# A helical minibinder on the β-sheet face of a DUF2917 protein

The surface covered in this study is a patch of β-strands and adjoining loops on a DUF2917 domain-containing protein from Aquirhabdus. It mixes aromatic and aliphatic side chains with small hydroxyl groups and several charges. A 76-residue minibinder lays its third and fourth helices across it.

Target sequence: MMQHALSQQPIRIENGQYQSIQCVDGTVWLTCANDDHDYFLTAGESFNLSRCEGVVLSGIEKNTVANLQDLAVIPEYAIV

Starting binder: MRSLKSIIRELYEAMDDEERFEAVKEALEEYSEKAFSYASRAIKTFRKLKGLSKEQIVELIANNLEAYLELLEDES

Backbone model:
Amino acid sequence: MMQHALSQQPIRIENGQYQSIQCVDGTVWLTCANDDHDYFLTAGESFNLSRCEGVVLSGIEKNTVANLQDLAVIPEYAIV
Amino acid sequence: MRSLKSIIRELYEAMDDEERFEAVKEALEEYSEKAFSYASRAIKTFRKLKGLSKEQIVELIANNLEAYLELLEDES
């Protein structure tokens, strides 16, 4: 789980890149490509990205921080 | 030929003006059938938030809608 500072410049998340997102601070604006609905996450709220075939993600406030769980990344830094 | 940011700005200003609203709706639907519903929902949400200027809201929506439409075109 890695904290990311989100800017107001949107980023695209490819299908399978991240498993889930949790808003830590601010507000996350999330749009799922296979859904005609957009989602707004506030602090403590989570969204399962595995069902989205693609995501547009941005932070509404300047202080937006989210945790992104990598789908392809096991926390290997904890092994060594 | 109008930029998406220019059209979103006009939609923001037209949310309470029905005659302008119809023209902006038509312009957005030329980009995509989903563009109008996306932008109108987003504007309604952002107008409730404090600390954001009109230009910040317009830019945020325009950039995110553009990325969303590109996602839809890449989907098969």

Every structure here, and every gain, loss or neutral result, is a computational estimate rather than a measurement. Each variant is built on the best design so far, called the current lead, and compared with it.

## I61L

The I61L change is computed to be neutral. The binder's Ile61, on helix 4, rests against the target's Trp29, and leucine does the same. The two isomers offer similar hydrocarbon bulk, and branching appears to matter little here. The starting design remains the current lead.

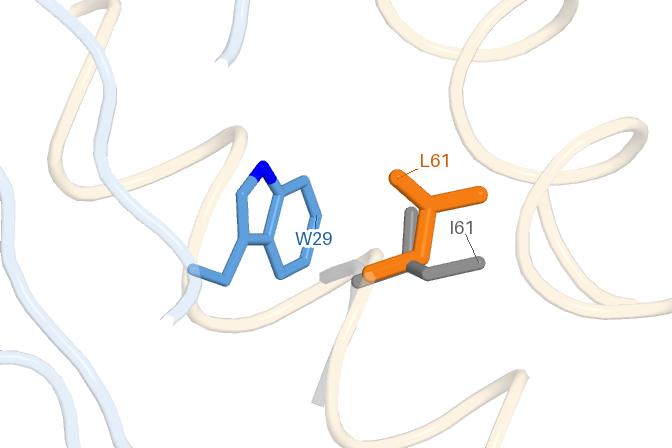
I61L beside the target's Trp29, with the old side chain in gray, the new one in orange and target residues in blue. The close-ups each come from a single predicted structure, whose polar contacts are dashed; a bond that most other predictions lack is treated as absent in the text.

## L60W

Replacing Leu60 with tryptophan is computed to be unfavorable. This helix 4 leucine fits against the target's Gln8, Trp29 and Ile60. With tryptophan, the binder cannot be placed reliably, so the new contacts are unknown. The indole may be too large for the space, and leucine stays.

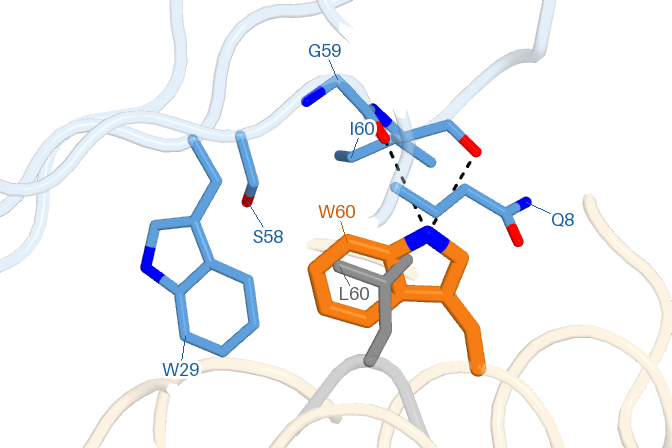
L60W with the target's Gln8, Trp29, Ser58, Gly59 and Ile60.

## E75D

For E75D, the computed effect is neutral. Glu75, at the end of the binder's helix 4, lies near the target's Glu53, which is also negative. The shorter aspartate makes no consistent contact with the target. Easing a possible repulsion brings no evident gain, and the change is not kept.

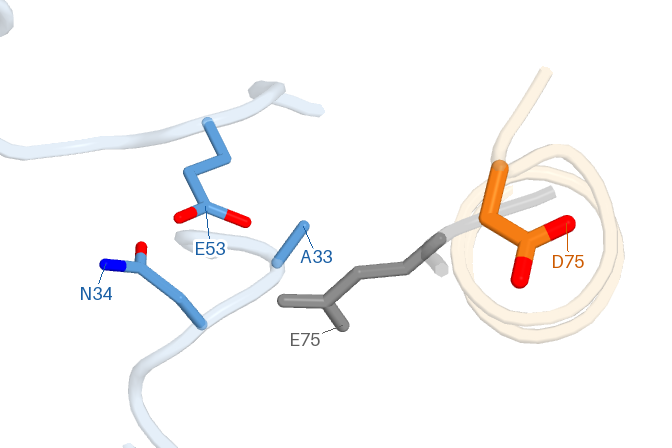
E75D with the target's Ala33, Asn34 and Glu53.

## L49A

Trimming Leu49 to alanine is computed to make little difference. From the loop between helices 3 and 4, the leucine touches the target's Ile60, a contact that alanine loses. This peripheral packing seems dispensable in the starting design, which remains the current lead.

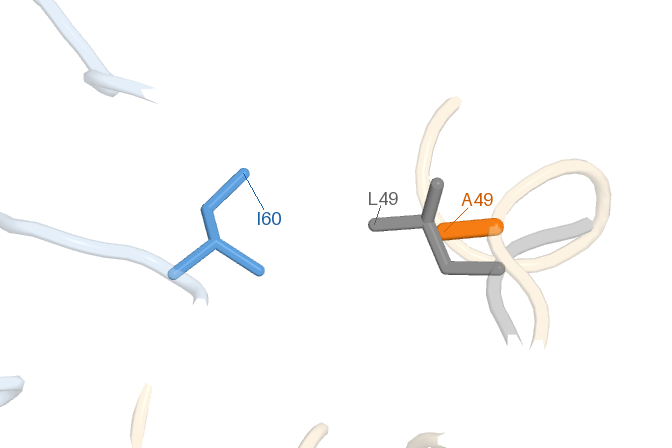
L49A beside the target's Ile60.

## D74Q

The D74Q variant is computed to be level with the current lead. The binder's Asp74, on helix 4, forms a salt bridge with the target's Arg12, and glutamine substitutes a hydrogen bond. An uncharged polar partner apparently serves this arginine about as well. Aspartate is retained.

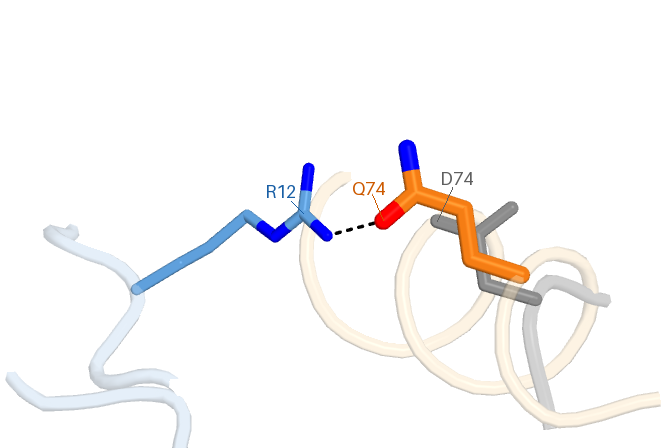
D74Q beside the target's Arg12.

## L60F

Phenylalanine at position 60 is computed to be unfavorable. As with tryptophan, the model gives no dependable placement for the binder. Both aromatic results suggest that the space between the target's Gln8, Trp29 and Ile60 suits a flexible aliphatic side chain better than a broad, rigid ring. Leu60 stays.

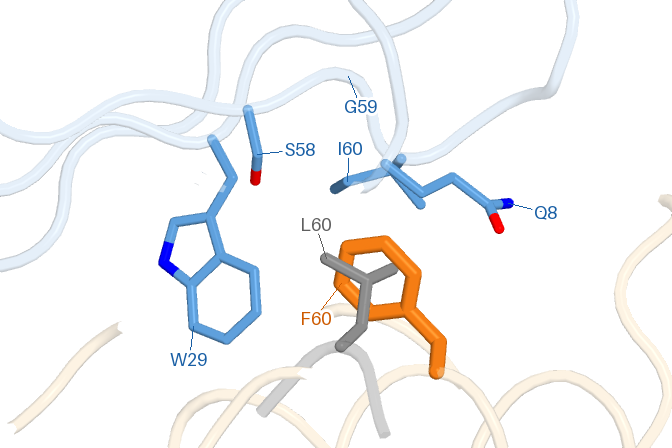
L60F with the target's Gln8, Trp29, Ser58, Gly59 and Ile60.

## F46W

Enlarging Phe46 to tryptophan is computed to be unfavorable. Both rings reach from helix 3 to the target's Trp29, Phe40 and Ile60, so the added bulk finds no new partner. Meanwhile, the binder's Asn64 loses contact with the target's Pro10. The larger ring may nudge the helices out of position, and it is not adopted.

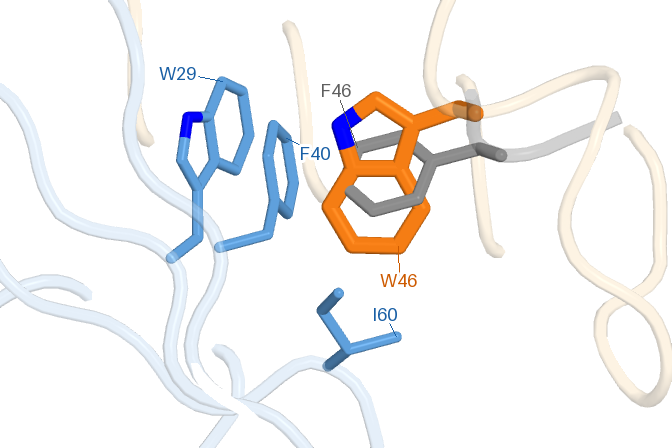
F46W with the target's Trp29, Phe40 and Ile60.

## N64H

The N64H change is computed to be favorable. Asn64, on helix 4, touches the target's Pro10 and Trp29 and hydrogen-bonds to its Ser58. Histidine gives up Pro10 but keeps the other two interactions, lies against Val56, Leu57 and Ser58, and adds a hydrogen bond to Thr31. Its flat ring carries two nitrogens, which plausibly lets it cover the strands while engaging both hydroxyl-bearing residues.

Helix 3 also adjusts. The binder's Tyr38 leaves Trp29 for the target's His37, touching it and bonding to its backbone, while the binder's Lys34 bonds to the backbone of the target's Asp35. This variant becomes the current lead.

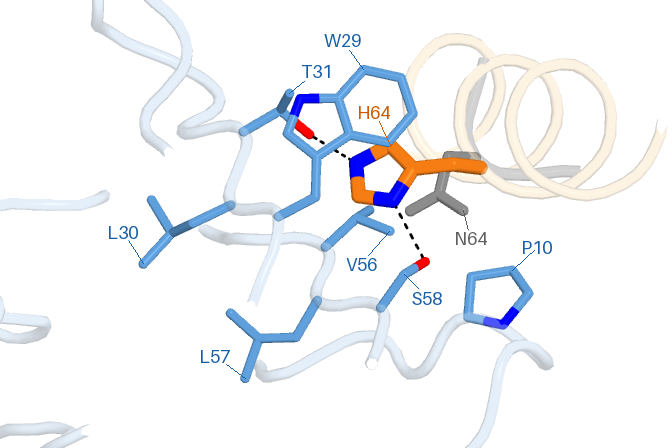
N64H among the target's Pro10, Trp29, Thr31, Val56, Leu57 and Ser58.

## Y68D

Aspartate in place of Tyr68 is computed to be unfavorable. The helix 4 tyrosine lies against the target's Thr31, and aspartate exchanges that packing for a hydrogen bond. Elsewhere, the binder's Tyr38 and His64 gain contacts, but its Lys34 loses links to the target's Asp35 and Asp36, and its Leu49 leaves the target's Glu61. A small charged group probably cannot replace the cover that the ring provides. Tyr68 is kept.

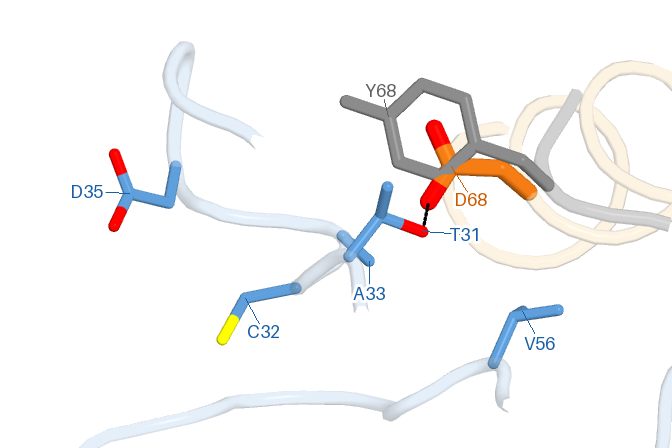
Y68D with the target's Thr31, Cys32, Ala33, Asp35 and Val56.

## T45S

The computed effect of T45S is unfavorable. In the current lead, Thr45 on helix 3 only grazes the target's Phe40, and serine, lacking the methyl group, has no lasting target contact. The binder's Tyr38 returns to the target's Trp29, and Lys34 loses its backbone bond. Such small differences explain the result only in part. Threonine stays.

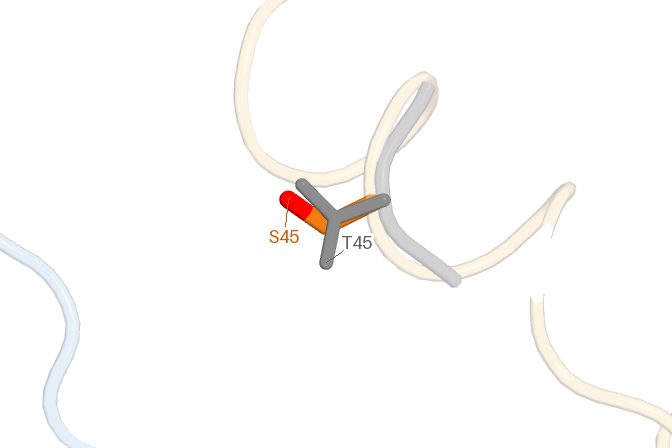
T45S, with the old binder laid onto the new pose and no target residue near enough to draw.

## A42H

Introducing histidine at Ala42 is computed to be unfavorable. The helix 3 alanine sits against the target's Trp29. Histidine keeps that contact and hydrogen-bonds to the target's Asp38, but the binder's Lys34 and Tyr38 lose interactions with the target loop from Asp35 to His37. The ring may wedge the helix away from that loop, and alanine is retained.

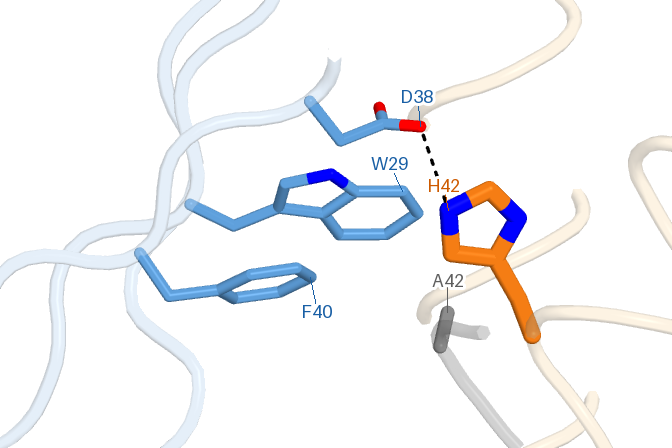
A42H with the target's Trp29, Asp38 and Phe40.

## Y68V

Valine at position 68 is computed to be unfavorable. It preserves tyrosine's contact with the target's Thr31 and adds Val56, yet the binder's Lys34 and Tyr38 lose their hold on the target's Asp35 and His37. Since a charged and a nonpolar replacement both fall short, tyrosine's size and shape may help support the neighboring interface. The current lead is unchanged.

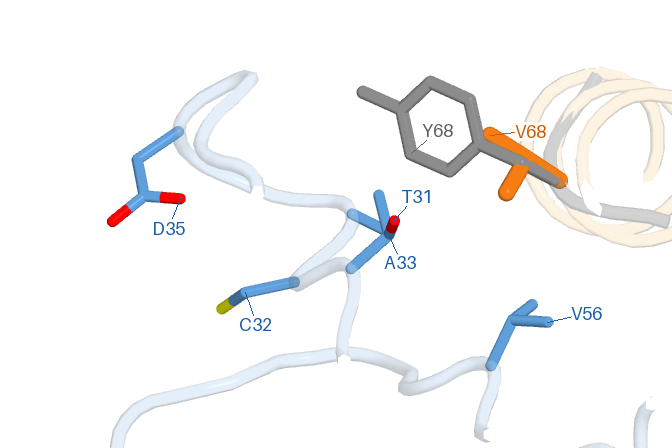
Y68V with the target's Thr31, Cys32, Ala33, Asp35 and Val56.

## F21Q

The F21Q variant is computed to be favorable. Position 21 lies on the binder's helix 2, where neither side chain makes a sustained target contact. The binder's Lys34 even loses its bond to the backbone of the target's Asp35, so the contacts do not explain the gain. Glutamine may suit the binder's own fold or surface better. The design carrying N64H + F21Q becomes the current lead.

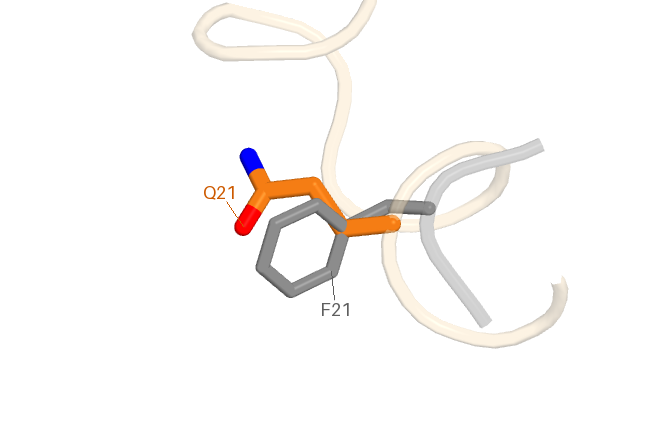
F21Q, with no target residue near enough to draw.

## T45S revisited

On this background, T45S is computed to be strongly unfavorable. The binder's Thr45 now rests against the target's Phe40, which serine only brushes. The binder's Arg41 also leaves Phe40, while its Tyr38 loses the bond to the target's His37 and its Leu49 parts from the target's Glu61. Threonine's methyl group probably helps seat helix 3, and it stays.

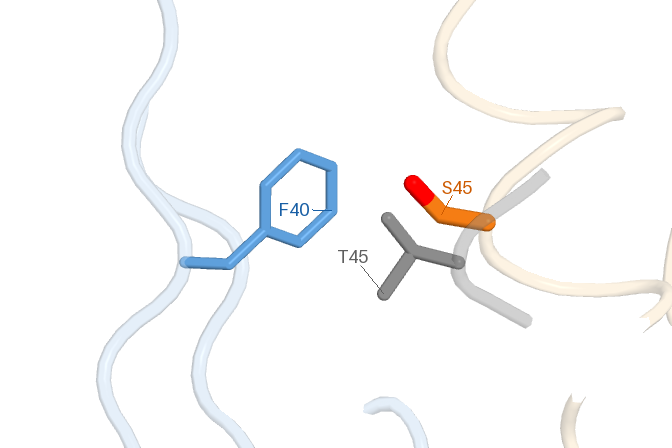
T45S beside the target's Phe40.

## A42H revisited

Here A42H is computed to be unfavorable by a wide margin. Where alanine touches only the target's Trp29, histidine also presses against Asp38 and Phe40. The binder's Tyr38 gains Trp29 but loses the target's Thr31 and His37. On both backgrounds, the added bulk seems to disturb this tyrosine, so Ala42 is kept.

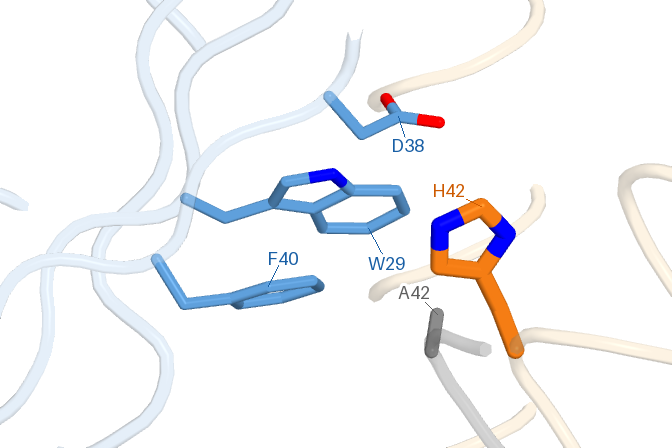
A42H with the target's Trp29, Asp38 and Phe40.

## L49N

Changing Leu49 to asparagine is computed to be unfavorable. The loop leucine lies against the target's Ile60 and Glu61. Asparagine offers only a hydrogen bond to Glu61, and the binder's His64 loses its packing against the target's Ser58. Alanine was tolerated in the starting design, so the cost may come from placing a polar group beside Ile60, or from the different background. Leucine remains.

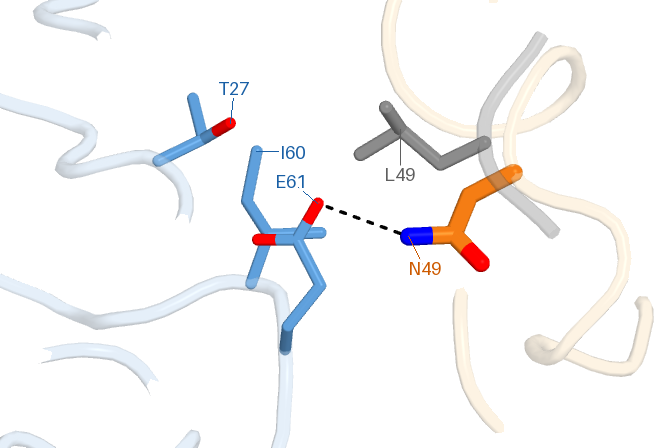
L49N with the target's Thr27, Ile60 and Glu61.

## What this target wants

The best design overall carries N64H + F21Q. It is computed to be far more favorable than the start, and its interface is predicted with confidence.

Final binder: MRSLKSIIRELYEAMDDEERQEAVKEALEEYSEKAFSYASRAIKTFRKLKGLSKEQIVELIANHLEAYLELLEDES

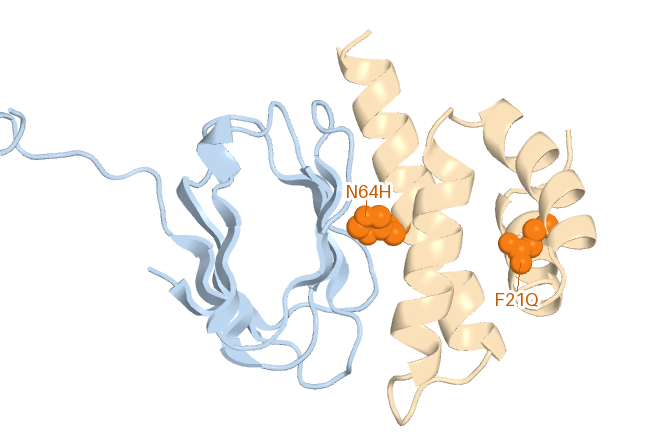
The final complex, with the target in pale blue, the binder in pale orange and the side chains changed by N64H + F21Q as orange spheres.

The predictions favor a close fit around the target's Trp29, Phe40 and Ile60, made by the binder's small Ala42, methyl-bearing Thr45, aromatic Phe46 and aliphatic Leu60. They favor histidine at 64, which covers the strands and bonds to the target's Thr31 and Ser58, and tyrosine at 68 beside it. Away from the interface, glutamine is preferred to phenylalanine at 21.

The models tolerate leucine at 61, glutamine at 74, aspartate at 75 and, in the starting design, alanine at 49. They disfavor larger rings at 42, 46 and 60, smaller side chains at 45 and 68, and asparagine at 49. A new hydrogen bond is not enough when it displaces existing packing: the predicted preference is for polar groups that also fit the surface.